# Designing a helical binder for a Paenibacillus DUF1934 protein

A tyrosine sits on a loop of our target, a DUF1934 domain-containing protein from Paenibacillus, beside strands that mix hydrophobic and charged side chains. We begin with an 83-residue minibinder whose second helix lies across those strands while its third meets the tyrosine. Every structure and change in binding here is computed, and none is measured.

The target sequence: MEFEHMPHNAKVQIRLHSHHDGEDVVQELPGEAIMRGKHLYIRYDEPQEGPEGGTTRNTVKIGPDELKLIRHGEVQSEQSFALGRRLPGFYRSPYLSLNMSAHTQKLDIRMDGFTGHVSWTYDLYVFEDFSGHFAISLHIQEEQQS

The starting binder, our first lead: GDDVADLLERIVEAIFEYLLENAPDASERELLREPRLLVKALLRQIRKKADSGDDDEEVEELFEKIFRVLFEVARARYNDEDQ

Predicted complex (target, then binder):
């Protein structure tokens, strides 16, 4: 499409807050946001290298009432989240492959263009066993162009 | 048996407690979260299979997976110290 209106991407600043097992971790990361159809894609690199020195890139695919976390690189993983549902996922690294699932308890998506807030909580199951409760929030701020 | 699984669990918990107590910042603690969760899930499987009298080959595969995750943790820590 050669028209100017909004096959749209932007650089963003991401603040990722995760809570699990009584511990909070906050990471501030540069990223990219892409709007495609009804989905917003947020992409950023994990700050640490994988087990063989390679990188892993995260894509958060945000829909109207669902969210998918995709990790691609030395770690490959996909996990979908939808309010009130237990959805399948997987984790693969060079040394380990596991099937997982997540039962989403809260999902709040508040985006205005490329700026906003996404948060969700879920129970993670590995080998059909409850393995942890997670609360994740993602603050996304579109960067100003100078 | 159960005695071996109990010993392994105590060793793994001690390793992760040590690594978490000695992590220099929250970023390093975050790196340990996923491996710890994976190892705990594998240990639960070992206990279930030991309790049910399941095939020793499956239990051995689970032990191998635990050691592979611990190896990943050791490599990650070594690489960070070089930086």
């Amino acid at each position: 499409m050669e028209f100017e209106h909004m096959p749209h991407n932007a650089k963003v600043q991401i603040r990722l807050h995760s809570h699990h097992d009584g511990e909070d971790v906050v990471q501030e990361l540069p990223g990219e946001a892409i709007m495609r159809g009804k989905h917003l894609y947020i992409r950023y690199d994990e700050p640490q290298e994988g087990p063989e020195g390679g990188t892993t890139r995260n894509t958060v695919k945000i829909g109207p009432d669902e969210l998918k976390l995709i990790r691609h690189g030395e770690v490959q993983s996909e996990q979908s989240f939808a309010l009130g549902r237990r959805l399948p996922g997987f984790y693969r690294s060079p040394y380990l492959s596991l099937n997982m699932s997540a039962h989403t308890q809260k999902l709040d998506i508040r985006m205005d263009g490329f700026t906003g807030h996404v948060s969700w909580t879920y129970d993670l199951y590995v080998f059909e066993d409850f393995s942890g409760h997670f609360a994740i929030s993602l603050h996304i701020q579109e960067e100003q162009q100078s | 048996g159960d005695d071996v699984a109990d010993l392994l669990e105590r060793i793994v918990e001690a390793i992760f407690e040590y690594l978490l107590e000695n992590a220099p910042d929250a970023s390093e603690r975050e790196l340990l979260r996923e491996p710890r969760l994976l190892v705990k899930a594998l240990l639960r499987q070992i206990r279930k299979k030991a309790d049910s009298g399941d095939d020793d080959e499956e239990v051995e595969e689970l032990f191998e997976k635990i050691f592979r995750v611990l190896f990943e943790v050791a490599r990650a820590r070594y690489n960070d110290e070089d930086q």

## Round 1: Lys48

Modeling suggests that, with tyrosine in place of the binder's Lys48, affinity falls sharply. The lysine, on helix 2, forms a salt bridge with the target's Asp129, which a neutral ring cannot reproduce. The variant has no reliable pose, and we keep the starting design.

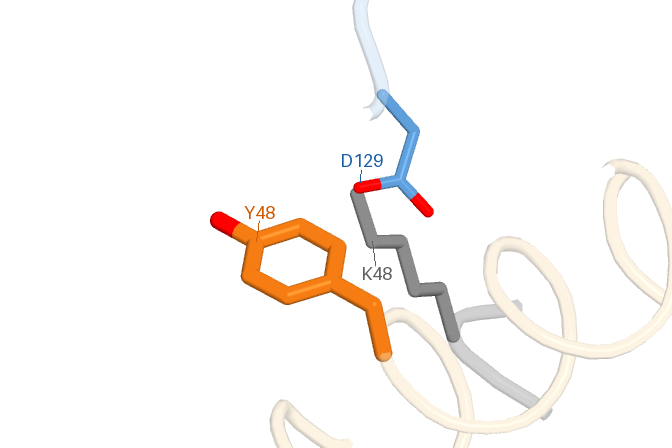
Tyrosine in place of Lys48 near Asp129, with the old side chain gray, the new one orange and target residues blue. Throughout, dashed lines are the polar contacts of just the one model drawn; the discussion ignores those that don't recur across predictions.

## Round 2: Lys48

Next comes asparagine in place of the binder's Lys48, and the result is a looser predicted binder than the current lead. Its placement is again uncertain. Both an aromatic ring and a small amide fall short, suggesting that the target's Asp129 favors a positive partner. Lysine stays.

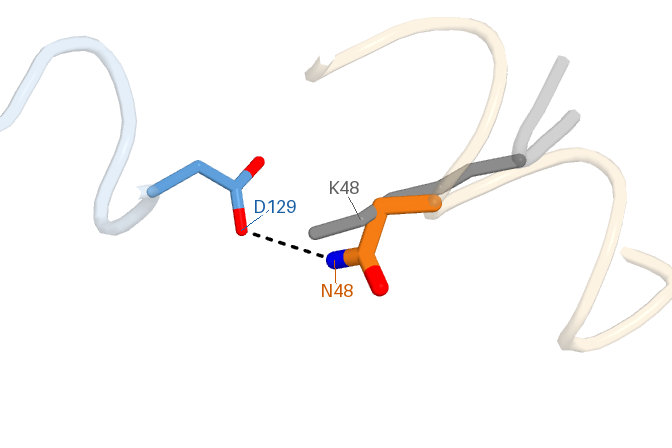
Asparagine in place of Lys48, with the target's Asp129.

## Round 3: Leu31

With lysine in place of the binder's Leu31, the computed outcome is flat. Both side chains rest against the target's Gln48 from helix 2, lysine perhaps using its hydrocarbon stem. Elsewhere, the binder's Arg33 loses contact with the target's His20. We keep leucine.

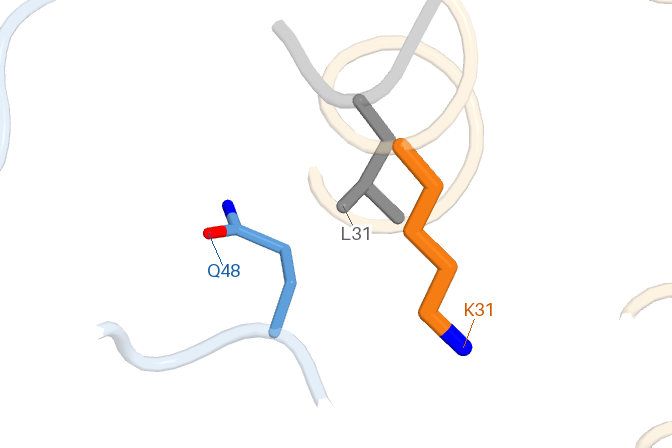
Lysine in place of Leu31, with the target's Gln48.

## Round 4: Leu37

Against the current lead, asparagine in place of the binder's Leu37 likely loses on predicted binding. From helix 2, leucine packs against the target's Leu124 and Phe134. An amide may be too polar for these neighbors, though no dependable pose emerges to confirm it. We discard the substitution.

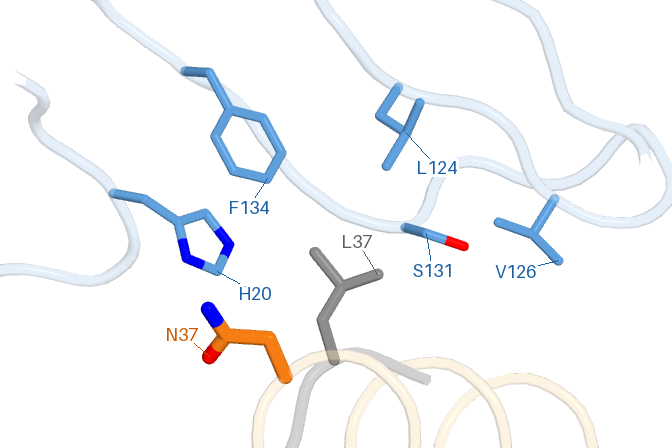
Asparagine in place of Leu37, with the target's His20, Leu124, Val126, Ser131 and Phe134.

## Round 5: Ala41

The variant with tryptophan in place of the binder's Ala41 may well bind less tightly than the current lead, the model says. Alanine sets helix 2 against the target's Val126, plausibly leaving no room for a large ring. The new pose is unresolved, and alanine stays.

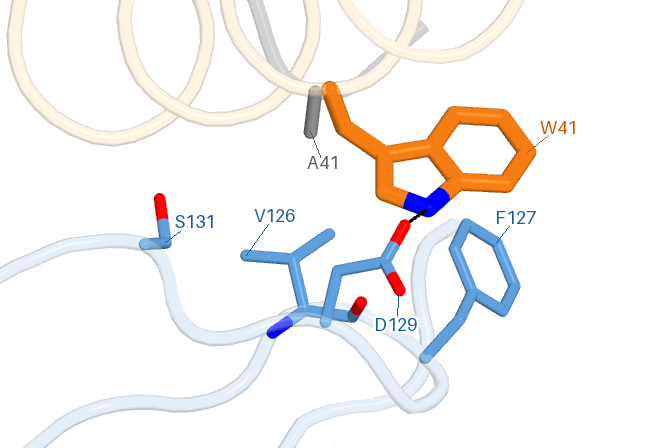
Tryptophan in place of Ala41, with the target's Val126, Phe127, Asp129 and Ser131.

## Round 6: Glu28 and Arg75

With glutamine in place of the binder's Glu28 and glycine in place of its Arg75, predicted affinity is maintained. Position 28, on helix 2, has no lasting target contact either way. Glycine, on helix 3, gives up arginine's hydrogen bonds to the target's Tyr95 and Pro51 backbone, so these seem dispensable here. Neither substitution is kept.

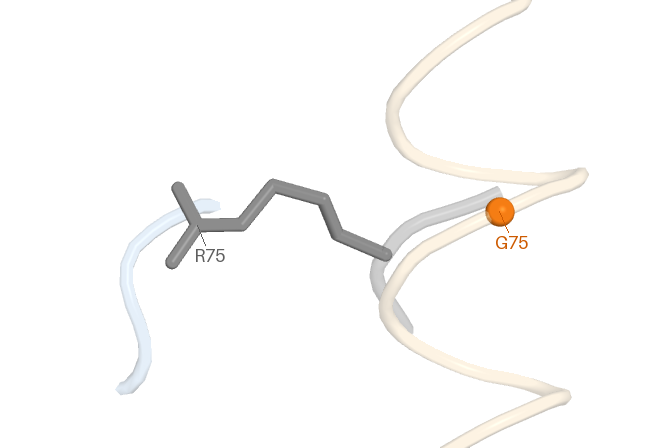
Glycine in place of Arg75, with the old binder laid onto the new pose and no target residue near enough to draw.

## Round 7: Arg29 and Arg36

Modeling suggests that, with glutamine in place of the binder's Arg29 and leucine in place of its Arg36, affinity drops. These helix 2 arginines form salt bridges with the target's Glu23 and Asp21, respectively. Losing charge pairing is a plausible cause, but the pose is uncertain and we cannot separate the substitutions. Both arginines stay.

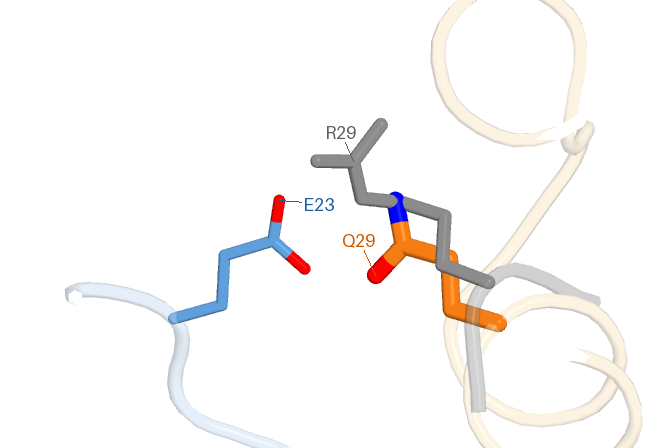
Glutamine in place of Arg29, with the target's Glu23.

## Round 8: Glu72

Here we evaluate glutamine in place of the binder's Glu72, and the variant is predicted to bind as tightly as the current lead. Both residues pack from helix 3 against the target's Pro51 and Tyr95, so shape may count for more than charge. The lead is unchanged.

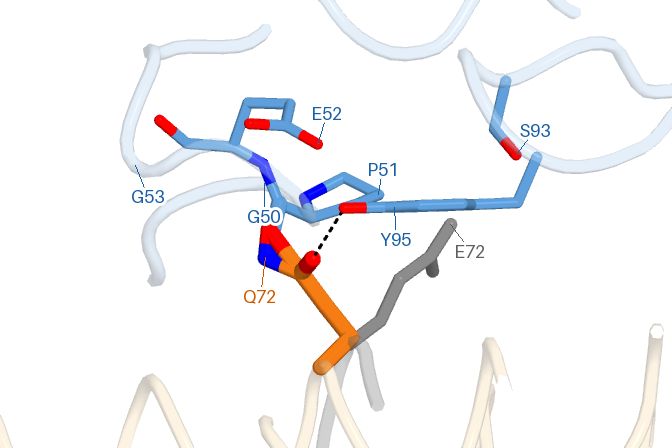
Glutamine in place of Glu72, with target residues including Pro51, Ser93 and Tyr95.

## Round 9: Arg44

For histidine in place of the binder's Arg44, the computed effect on binding is negative. Arginine reaches from helix 2 to hydrogen-bond with the target's Ser131. Histidine is shorter and mostly neutral, and may miss that partner, although its pose is too uncertain to tell. We retain arginine.

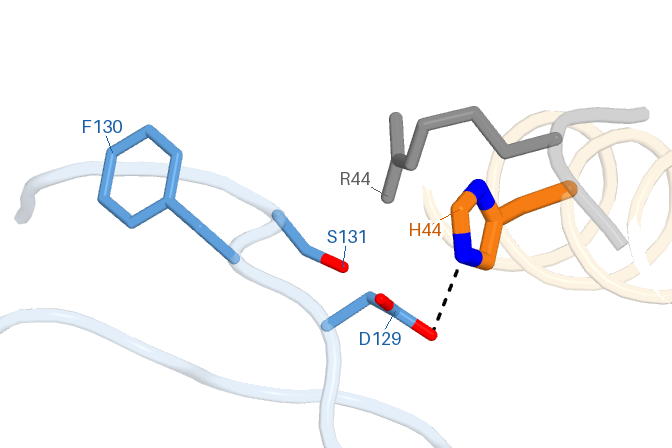
Histidine in place of Arg44, with the target's Asp129, Phe130 and Ser131.

## Round 10: Leu37 and Arg75

Threonine in place of the binder's Leu37, with tyrosine in place of its Arg75, likely ties with the current lead on predicted binding. Threonine only grazes the target's His20, Leu124, Ser131 and Phe134, and tyrosine finds no stable partner. The binder's Arg33 also loses its hydrogen bond to the target's Ser18. The contacts do not explain why these losses are tolerated, and we adopt neither substitution.

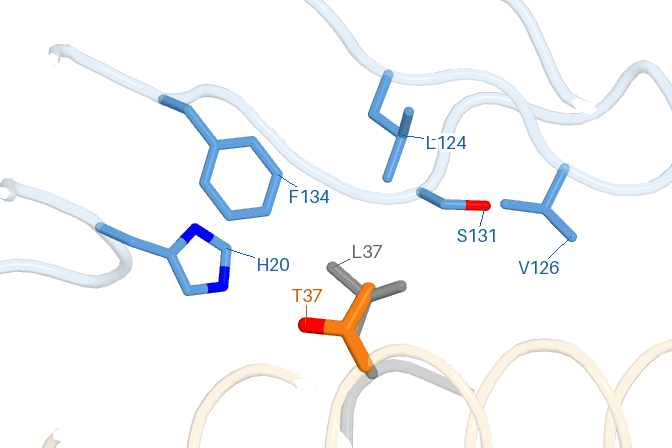
Threonine in place of Leu37, with the target's His20, Leu124, Val126, Ser131 and Phe134.

## Round 11: Leu37 and Asn79

The variant with valine in place of the binder's Leu37 and arginine in place of its Asn79 may well bind more tightly, by the model's estimate. Valine trades the target's Leu124 and Phe134 for its His20. On helix 3, where asparagine had no regular partner, arginine engages a target loop: it forms a salt bridge with Glu49, hydrogen-bonds to the Gly50 backbone and lies against Gly53.

The binder's Ser27, Glu30 and Phe71 gain contacts with the target's Gln48, Ser18 and Tyr95, respectively, while its Leu38 leaves the target's Leu96. The new charge pair is an appealing explanation, but neither substitution is tested alone. Both enter the current lead.

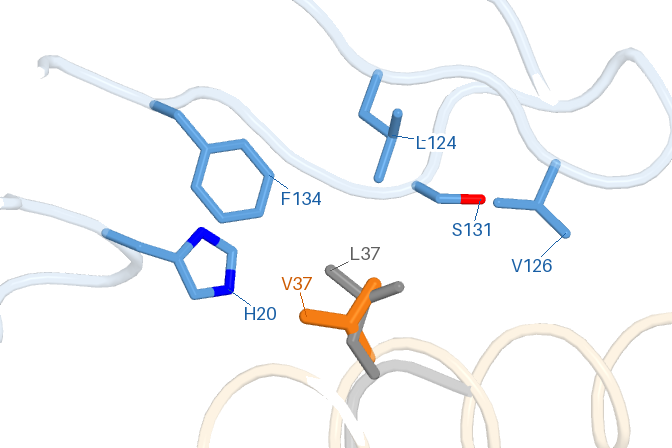
Valine in place of Leu37, with the target's His20, Leu124, Val126, Ser131 and Phe134.

## Round 12: Glu30

With glutamine in place of the binder's Glu30, expected affinity holds level with the current lead. This helix 2 position keeps its hydrogen bond to the target's Ser18 and its packing on Gln27, but loses Val25. An amide can hydrogen-bond too, so the charge appears optional. Glutamate stays.

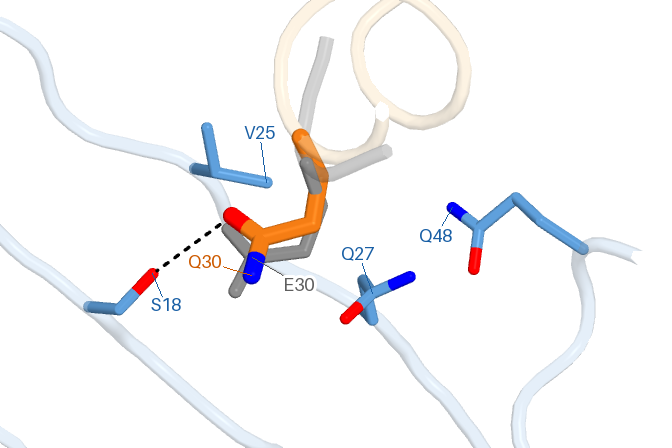
Glutamine in place of Glu30, with the target's Ser18, Val25, Gln27 and Gln48.

## Round 13: Leu31

Modeling suggests that, with tyrosine in place of the binder's Leu31, affinity rises. Like leucine and lysine, tyrosine leans on the target's Gln48, but its flat ring may fit the amide more closely. The binder's Ala76 now meets the target's Pro51, while its Ser27 leaves the target's Gln48 and its Glu72 loses a hydrogen bond to the target's Tyr95 backbone. We carry tyrosine forward.

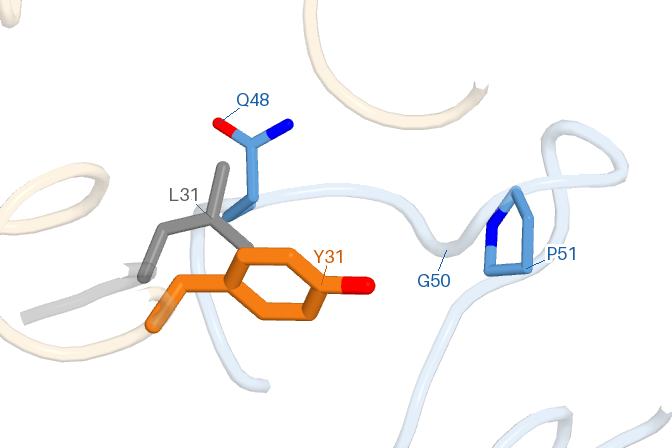
Tyrosine in place of Leu31, with the target's Gln48, Gly50 and Pro51.

## Round 14: Ser27

Now we take alanine in place of the binder's Ser27, and the variant matches the current lead in predicted affinity. Either small residue on helix 2 sits against the target's Pro47, suggesting that the hydroxyl adds little. We keep serine.

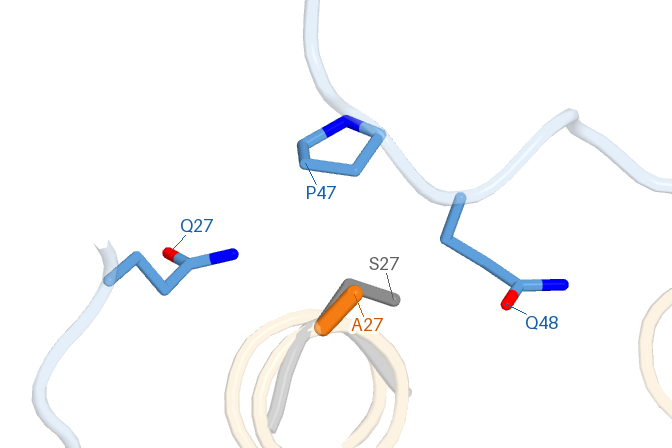
Alanine in place of Ser27, with the target's Gln27, Pro47 and Gln48.

## Round 15: Ala26 and Phe71

For valine in place of the binder's Ala26 and histidine in place of its Phe71, computed binding is level. Position 26, on helix 2, just brushes the target's Val25, Val26 and Gln27 either way. On helix 3, histidine preserves the ring contact with the target's Tyr95. The binder's Arg29 also regains its salt bridge to the target's Glu23, with no evident net benefit. The lead stands.

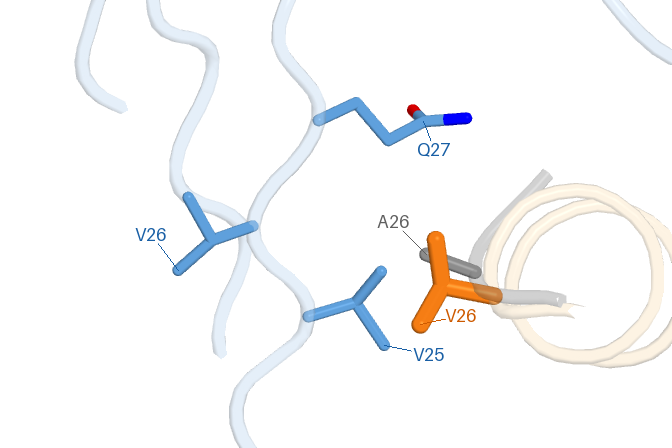
Valine in place of Ala26, with the target's Val25, Val26 and Gln27.

## Round 16: Leu38

Against the current lead, phenylalanine in place of the binder's Leu38 likely wins on predicted binding. Leucine, on helix 2, touches the target's Tyr91 and Leu98. The ring keeps both and extends to Leu96 and Met100, apparently filling this hydrophobic patch more fully. The binder's Arg44 stops packing against the target's Ser131 but retains its hydrogen bond. We adopt phenylalanine.

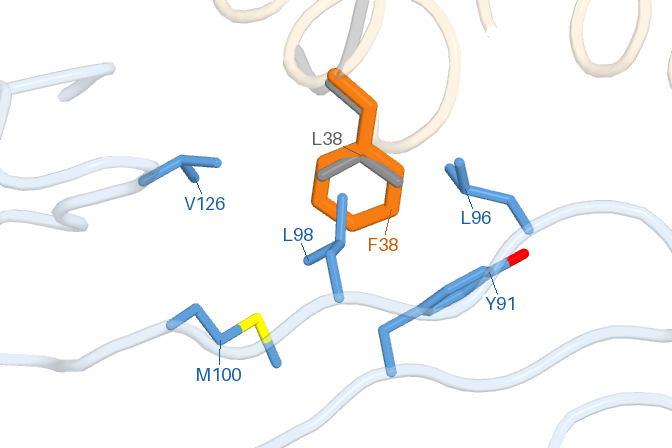
Phenylalanine in place of Leu38, with the target's Tyr91, Leu96, Leu98, Met100 and Val126.

## What this target wants

The best design carries Tyr31, Val37, Phe38 and Arg79. It has a confidently modeled interface and is predicted to bind far better than the start.

The final sequence: GDDVADLLERIVEAIFEYLLENAPDASEREYLREPRVFVKALLRQIRKKADSGDDDEEVEELFEKIFRVLFEVARARYRDEDQ

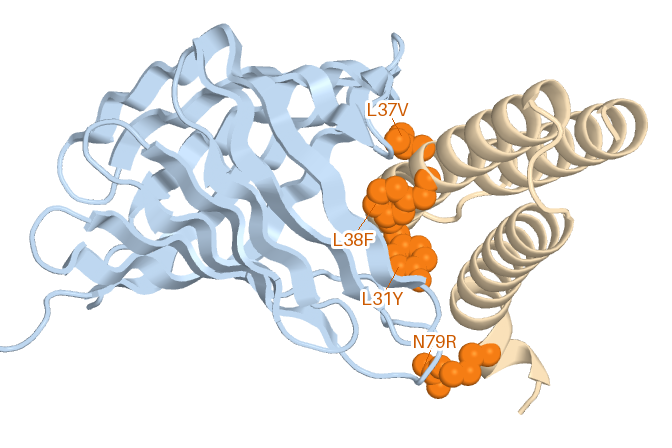
The final complex, with the target pale blue, the binder pale orange and side chains that differ from the start as orange spheres.

On the binder's helix 2, the predictions favor aromatic rings at 38, over the target's hydrophobic strands, and at 31, against its Gln48. They favor a small residue at binder position 41, lysine at 48 for the target's Asp129, and arginine at 44 for its Ser131. Binder position 37 accommodates leucine or, in paired substitutions, the branched valine and threonine. The binder's Glu34 keeps its salt bridge to the target's Arg71, but is never varied.

On helix 3, the favored design pairs Arg79 with the target's Glu49, though that gain is shared with Val37. The binder's contacts around the target's Tyr95 appear forgiving, accepting changes at 71, 72 and 75.

The predictions argue against giving the binder a neutral residue at 48, tryptophan at 41, asparagine at 37 or histidine at 44, and against removing its Arg29 and Arg36 together.